Biochemist: A leucine on one helix of our target, the thermonuclease-family endonuclease YncB from the Rhizobium/Agrobacterium group, sits ringed by nanobody side chains.

The target is: MDGQKIRIADIDTPEVGEPKCSSELALGNRATDRMLELINEGPFEIKAWPGRDADRYGRKLRVLIRDGPSLGDILVSEGLARTWSGRREPWC

The starting nanobody is: EVQLVESGGGLVQAGGSLRLSCAASGSISGVEAIGWYRQAPGKQRVVVASIRRSGRIVYSNSVKGRFTISRDNAKNTVYLQMNSLKPEDTAVYYCWLMGEGFEFYWGQGTQVTVSS

Folding the sequences together gives this model.
């Protein structure tokens, strides 16, 4: 109904805003490009993440689903993201 | 804290044109991507066009050649020019943006109805 703010909750991706190293920035840019390609390839659903509805900052926690698997799982299979482990882990 | 407000929707006959606008309450020059998606009743969301921070533009195949996305960073506004409209284009059109960390924002949408 109203506009919403969501965060993709099933994966961890490299930083592009404040990367710790150039390889993290490079991988993060690749992950961003790939997610946009996947989003543009066809329809998808936004589903609630099974863990919880929102984080402590009020961002809705969601996954993008296409025909069963998440778009996040595709990034993980391609080495562009990691499955969310419960915490952010370093990339370099 | 970015708010997005879509406008420009309406009723139009097949073959017609509409121009949608998306006004952002804050700067859009630094976002990772910005674009449009649509959702028809009972259907999944379909992104129709996007502009990346690099300036690269991507269209879905269903609108390529008919729709043109553009942006005016000075006005914090994104546009979608829709030509050669078909009844299949009937949907609510949402402006969206993606911040760092795959954070997505979208507005309340604007209805586009294309009659045969």
């Amino acid at each position: 109904m109203d506009g919403q703010k969501i965060r993709i909750a099933d994966i961890d991706t490299p930083e592009v805003g404040e990367p710790k190293c150039s390889s993290e920035l490079a991988l993060g840019n690749r992950a961003t490009d790939r997610m946009l390609e996947l989003i543009n390839e066809g329809p998808f659903e936004i589903k609630a993440w099974p863990g919880r509805d929102a984080d402590r900052y009020g961002r809705k926690l969601r996954v993008l689903i296409r025909d069963g698997p998440s778009l996040g799982d595709i990034l993980v299979s391609e080495g562009l993201a990691r499955t969310w482990s419960g915490r952010r882990e370093p990339w370099c | 804290e970015v708010q997005l407000v879509e406008s420009g929707g309406g009723l139009v006959q097949a073959g017609g044109s509409l121009r949608l606008s998306c006004a952002a309450s804050g700067s859009i020059s630094g976002v990772e991507a910005i674009g449009w998606y649509r959702q028809a009743p009972g259907k999944q969301r379909v992104v129709v066009a996007s502009i990346r921070r690099s300036g690269r533009i991507v269209y879905s195949n269903s609108v390529k050649g008919r729709f043109t996305i553009s942006r005016d960073n000075a006005k914090n506004t994104v546009y979608l020019q829709m030509n050669s409209l078909k009844p299949e284009d009937t949907a609510v059109y949402y402006c969206w943006l993606m911040g760092e960390g795959f954070e997505f924002y979208w507005g309340q949408g604007t209805q586009v109805t294309v009659s045969s």

Structural biologist: That is target Leu36. Nearby, the binder's CDR3 pairs backbone to backbone with a target strand. All structures and binding effects here are computed, not measured. Numbering is sequential along each chain, with no antibody scheme.

Biochemist: The first step changes the binder's phenylalanine 102 to tyrosine. This CDR3 ring nestles among target residues including Ile8, Ile11, Met35 and Leu75. Is predicted binding weaker?

Structural biologist: No, about the same, so the start remains the running best. Tyrosine loses Ile11 and Leu75 but hydrogen-bonds to the backbone of target Ala31 and Thr32, perhaps an even trade.

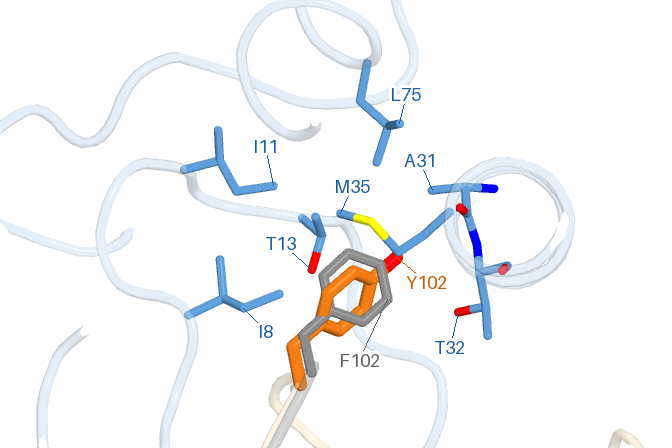
Phenylalanine 102 (gray) to tyrosine (orange), with target residues including Ile8, Ala31 and Thr32 in blue. These views use one predicted model apiece and draw its polar contacts as dashes; the text follows the consensus of the predictions, so the two can differ.

Biochemist: Next come arginine 56 to glycine in CDR2 and glutamate 103 to glutamine in CDR3. The arginine grazes target Glu37; the glutamate touches target Arg7 and salt-bridges Arg59. What is your estimate?

Structural biologist: Binding is likely maintained, and neither is kept. Glycine makes no lasting contact, while glutamine hydrogen-bonds to Arg59, which may replace the salt bridge.

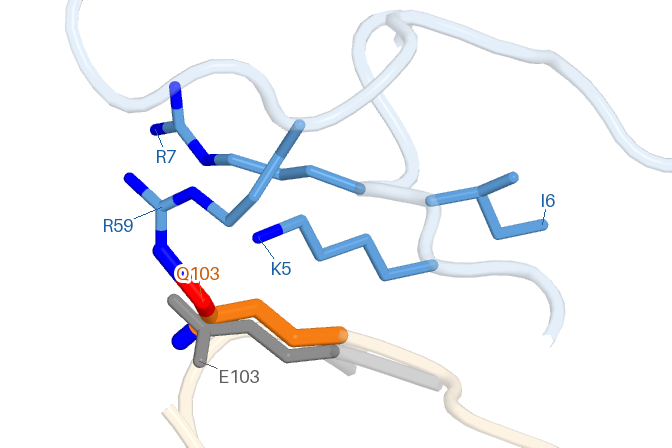
Glutamate 103 to glutamine, with target Arg7 and Arg59.

Biochemist: At those same positions, is complex formation favoured by arginine 56 to histidine with glutamate 103 to proline?

Structural biologist: It is predicted to be disfavoured, so both are dropped. Histidine finds no stable partner, proline only brushes target Ile6, and binder Phe102 loses its backbone hydrogen bond to target Ile8. Proline probably distorts the strand pairing, though its effect is not isolated.

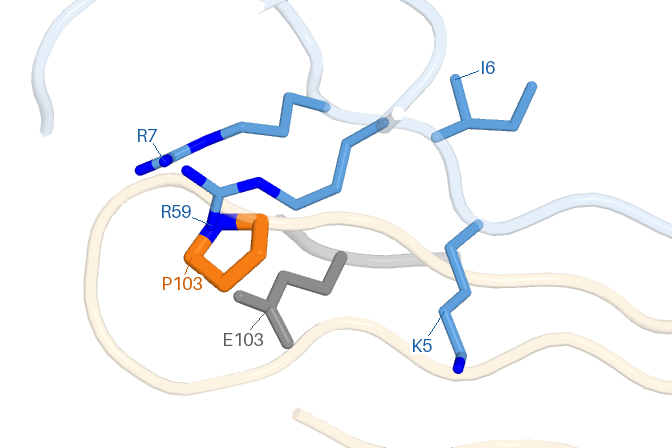
Glutamate 103 to proline, with target Ile6, Arg7 and Arg59.

Biochemist: Does glutamate 103 to leucine, beside those target arginines, weaken modelled binding?

Structural biologist: No, it is essentially unchanged, and glutamate stays. Leucine still rests against Arg7 and Arg59, suggesting the charge is dispensable.

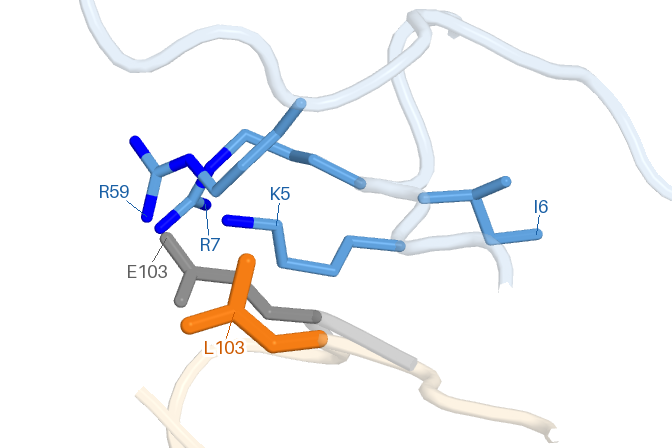
Glutamate 103 to leucine, with target Arg7 and Arg59.

Biochemist: Estimate the effect of tyrosine 105 to arginine, where CDR3 leans on target Lys5.

Structural biologist: It likely improves binding, and this becomes the running best. Arginine still touches Lys5, despite their like charges. Binder Trp96 gains target Ile39 and binder Gln108 loses target Asp2, but the contacts do not really explain the improvement.

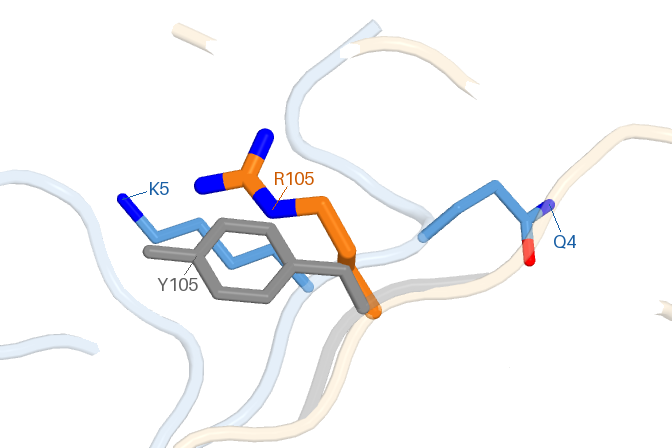
Tyrosine 105 to arginine, with target Gln4 and Lys5.

Biochemist: Now take phenylalanine 102 to glycine with phenylalanine 104 to leucine. The first ring occupies the pocket by target Met35; the second covers target Ile6 and Ile8. Is the complex favoured or disfavoured?

Structural biologist: Strongly disfavoured in the prediction, and both are discarded. No reliable binding arrangement emerges, so I can only infer that too much nonpolar packing disappears.

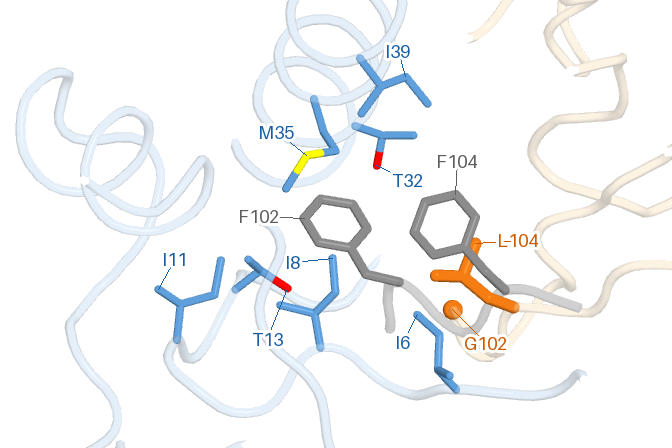
Phenylalanine 102 to glycine and phenylalanine 104 to leucine, overlaid on the earlier design's pose, with target Ile6, Ile8 and Met35.

Biochemist: In the running best's CDR2, Ser50 hydrogen-bonds to target Asn40, and Arg56 salt-bridges target Glu37. Do serine 50 to arginine and arginine 56 to lysine weaken predicted binding?

Structural biologist: Yes, greatly, so neither stays. Arg50 meets target Leu36, lysine has no settled contact, and the binder's framework loses contacts with target Ile39 and Phe44. Since position 56 accepts glycine in an earlier pair, I suspect the bulk at 50.

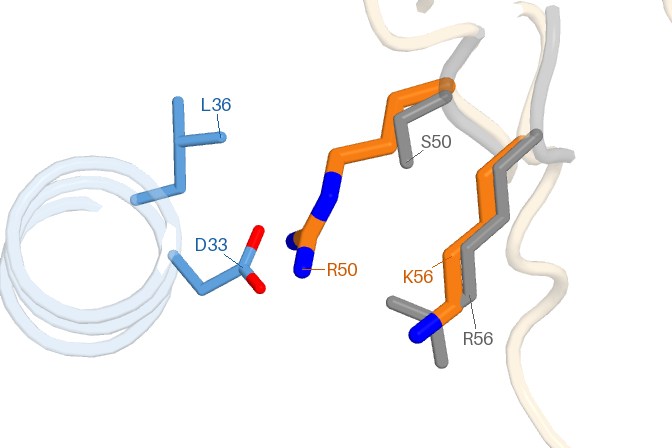
Serine 50 to arginine and arginine 56 to lysine, with the old binder overlaid on the new pose, beside target Asp33 and Leu36.

Biochemist: How would you judge phenylalanine 104 to leucine alone, over target Ile6 and Ile8?

Structural biologist: It likely maintains binding, and is not adopted. Leucine keeps the packing and backbone bond with Ile6, and trades Ile8 for target Leu64. That points to glycine 102 as the main problem when the two come together.

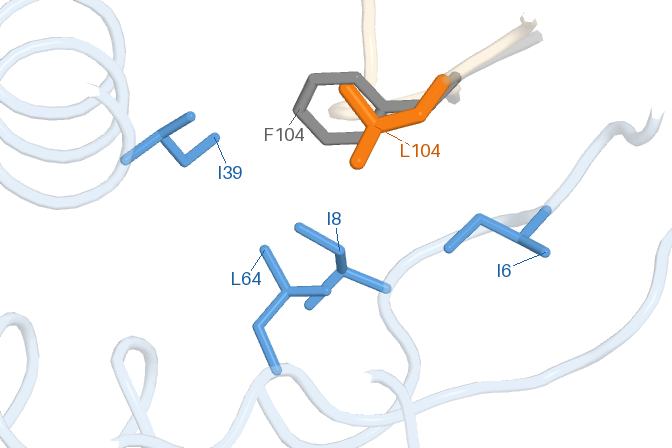
Phenylalanine 104 to leucine, with target Ile6, Ile8 and Leu64.

Biochemist: Binder Val58, in CDR2, touches target Asn40. Does valine 58 to methionine favour or disfavour the complex?

Structural biologist: Neither, by prediction, so valine remains. Methionine reaches target Leu36 and Glu37 instead, apparently an equivalent patch of packing.

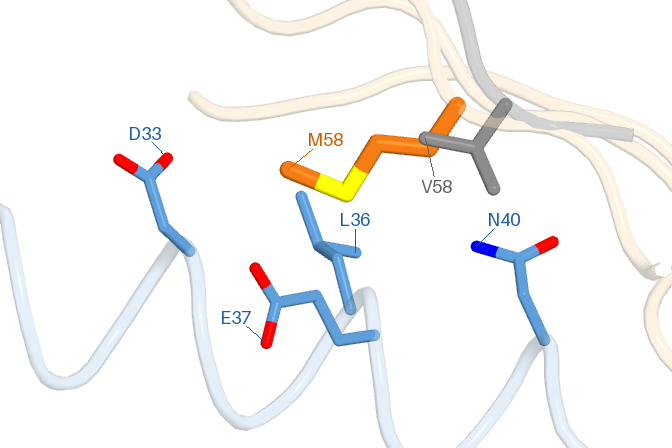
Valine 58 to methionine, with target Leu36, Glu37 and Asn40.

Biochemist: In CDR1, Glu32 lies against target Val16. Is glutamate 32 to tyrosine expected to weaken binding?

Structural biologist: No, it stays about level, and the running best stands. Tyrosine keeps Val16 and adds target Thr32, but losses elsewhere, including binder Arg56's salt bridge, may cancel that.

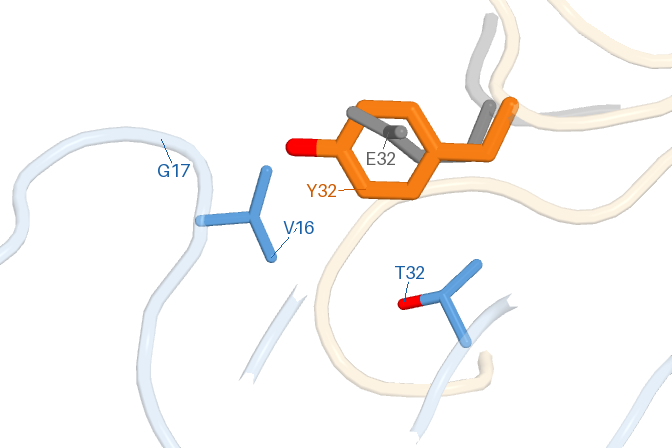
Glutamate 32 to tyrosine, with target Val16, Gly17 and Thr32.

Biochemist: Estimate phenylalanine 102 to aspartate, in the pocket lined by target Ile11, Met35 and Leu75.

Structural biologist: It likely impairs binding severely, and is rejected. Aspartate keeps the backbone bond and salt-bridges target Arg7, but abandons most of the pocket and approaches the target's negative Asp12. An ion pair seems a poor substitute for a buried ring.

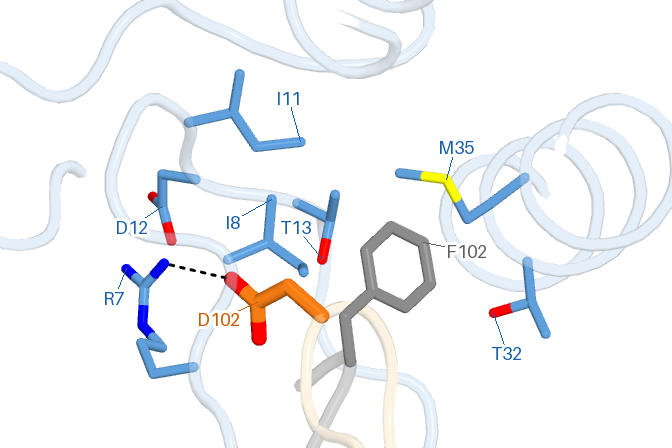
Phenylalanine 102 to aspartate, with target Arg7, Ile8, Asp12 and Met35.

Biochemist: Is the complex favoured by tyrosine 59 to asparagine with phenylalanine 104 to serine? The CDR2 tyrosine skims target Asn40, and the phenylalanine sits on target Ile6 and Ile8.

Structural biologist: It is computed to be heavily disfavoured, and neither carries forward. Asparagine makes no persistent contact; serine retains only the backbone bond to Ile6. Lost nonpolar packing at 104 is the likelier cause, though the pair cannot be separated.

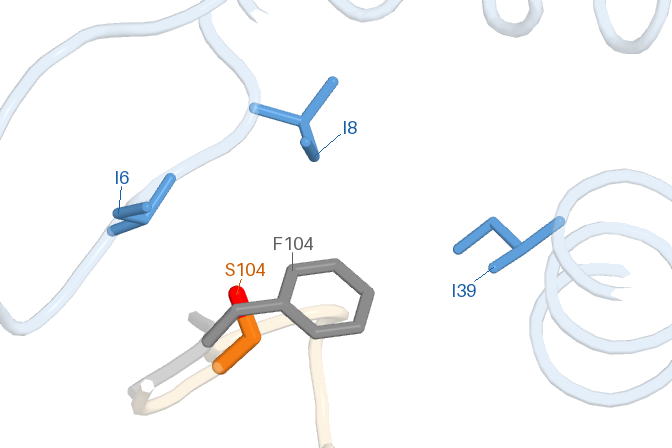
Phenylalanine 104 to serine, with target Ile6, Ile8 and Ile39.

Biochemist: Back in the pocket by target Met35, does phenylalanine 102 to isoleucine weaken modelled binding?

Structural biologist: Yes, so phenylalanine stays. Isoleucine touches target Thr13, Ala31, Thr32 and Met35, but misses Ile8, Ile11 and Leu75 and loses the backbone bond. Being hydrophobic seems insufficient without a ring's reach and flat shape.

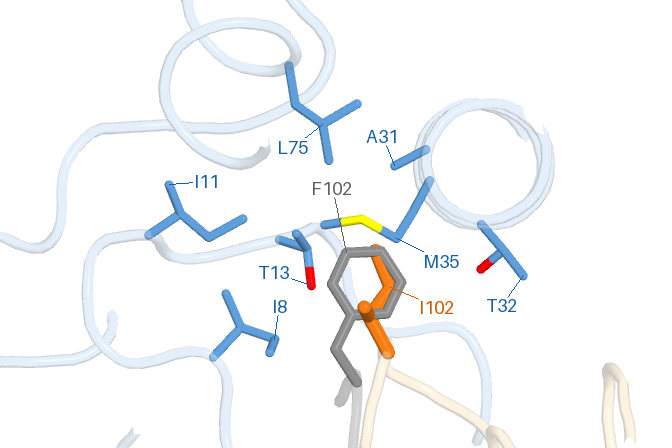
Phenylalanine 102 to isoleucine, with target Ile8, Ile11, Met35 and Leu75.

Biochemist: What do you expect from phenylalanine 104 to tyrosine, above target Ile6 and Ile8?

Structural biologist: It likely impairs binding greatly, and is set aside. Tyrosine keeps its Ile6 contacts and shifts from Ile8 to target Phe44 and Ile46. That hardly explains so large a drop; burying a hydroxyl without a partner might.

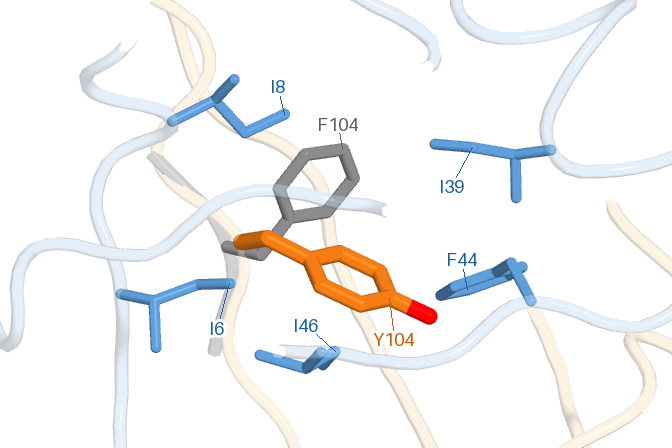
Phenylalanine 104 to tyrosine, with target Ile6, Phe44 and Ile46.

Biochemist: Binder Glu103 currently salt-bridges target Lys5 and Arg59. Does glutamate 103 to aspartate favour or disfavour the complex?

Structural biologist: Neither; predicted formation is about the same, and glutamate remains. Aspartate keeps the Arg59 bridge and touches target Arg7 instead of Lys5, so length appears to matter little.

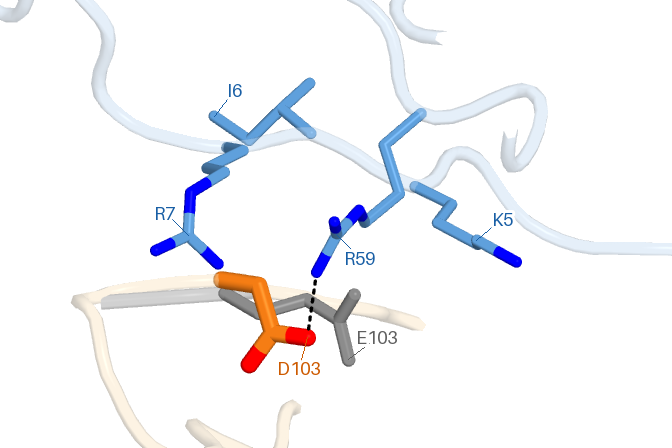
Glutamate 103 to aspartate, with target Lys5, Arg7 and Arg59.

Biochemist: Take glutamate 100 to tyrosine with glutamate 103 to asparagine. The former, also in CDR3, sits near the target's like-charged Glu15; the latter makes those salt bridges. Is computed binding weaker?

Structural biologist: No, roughly unchanged, and neither is retained. Tyrosine lies on target Val16 and Gly17, and asparagine hydrogen-bonds to Arg59. Either both matter little or their effects offset.

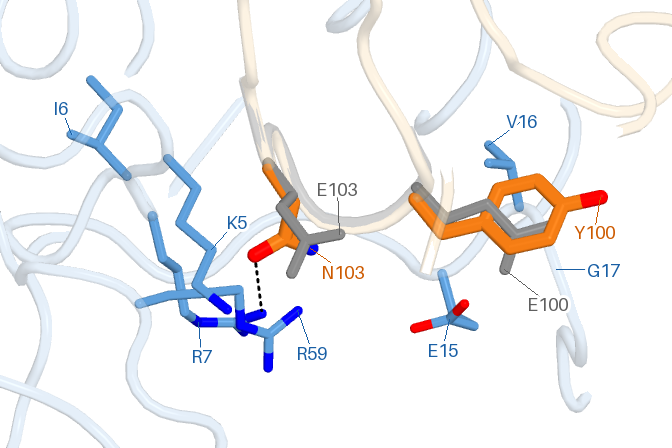
Glutamate 100 to tyrosine and glutamate 103 to asparagine, with target Glu15, Val16, Gly17 and Arg59.

Biochemist: In CDR3, Met98 only just reaches target Thr32 and Leu36. Estimate methionine 98 to phenylalanine.

Structural biologist: It likely improves binding, and joins Arg105 in the running best. The ring settles against target Met35, Leu36 and Ile39, plausibly filling space along the helix's nonpolar face that flexible methionine leaves open.

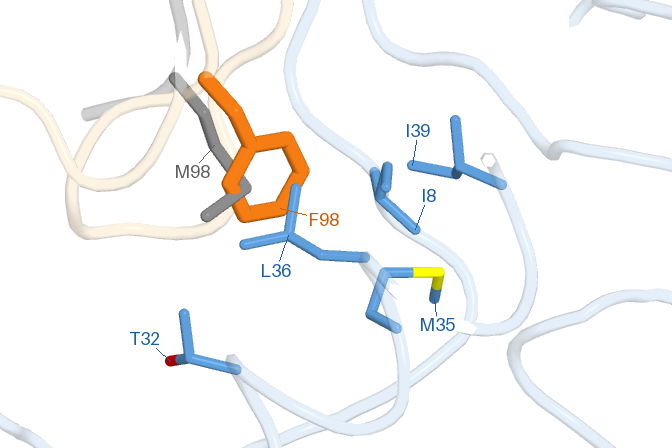
Methionine 98 to phenylalanine, with target Met35, Leu36 and Ile39.

Biochemist: Is the complex favoured by glutamate 32 to glutamine with arginine 52 to methionine? The glutamate now touches target Thr32; the CDR2 arginine touches target Leu36 and salt-bridges Asp33.

Structural biologist: Favoured, the prediction says, and both are kept. Glutamine stays on Thr32, and methionine on Leu36 without the salt bridge. Binder Phe98 gains target Ile8, and binder Glu100 gains target Val16. Less charge beside the nonpolar patch may help, but neither substitution can take the credit alone.

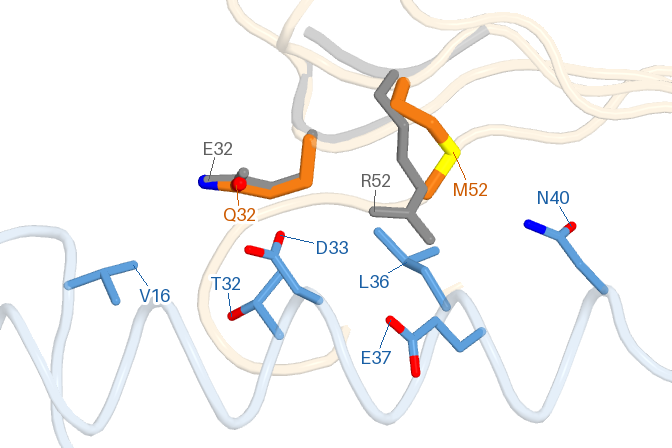
Arginine 52 to methionine and glutamate 32 to glutamine, with target Thr32, Asp33 and Leu36.

Biochemist: Which design is best overall?

Structural biologist: The one carrying Gln32, Met52, Phe98 and Arg105. It is predicted to bind far better than the start, with a confidently modelled interface.

Its sequence is: EVQLVESGGGLVQAGGSLRLSCAASGSISGVQAIGWYRQAPGKQRVVVASIMRSGRIVYSNSVKGRFTISRDNAKNTVYLQMNSLKPEDTAVYYCWLFGEGFEFRWGQGTQVTVSS

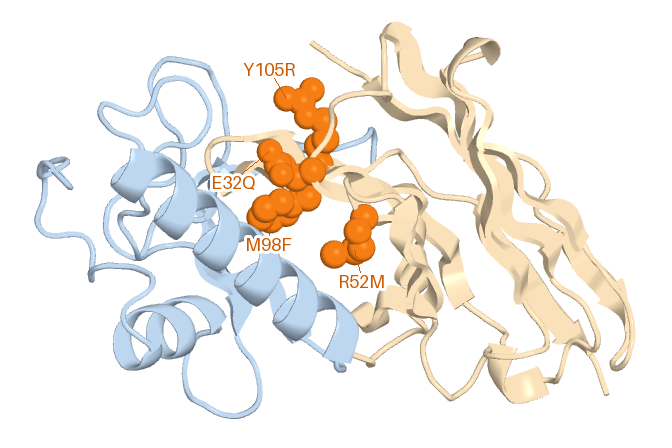
The whole final complex, with the target pale blue, the binder pale orange and side chains that differ from the start as orange spheres.

Biochemist: So what does this target want from a binder?

Structural biologist: The predictions favour backbone pairing from binder positions 102, 104 and 106 to target Ile8, Ile6 and Gln4, and from framework position 45 to target Phe44. They favour an aromatic ring at 102, a nonpolar phenylalanine or leucine at 104, and phenylalanine at 98 against the helix bearing target Leu36. Arginine at 105 helps for unclear reasons, and glutamine at 32 with methionine at 52 helps as a pair. Position 103 accepts acidic, polar or nonpolar side chains.

They argue against small, charged or branched aliphatic replacements at 102, and against tyrosine at 104. Less certainly, because the evidence comes from paired substitutions, they also discourage serine at 104, proline at 103 and arginine at 50.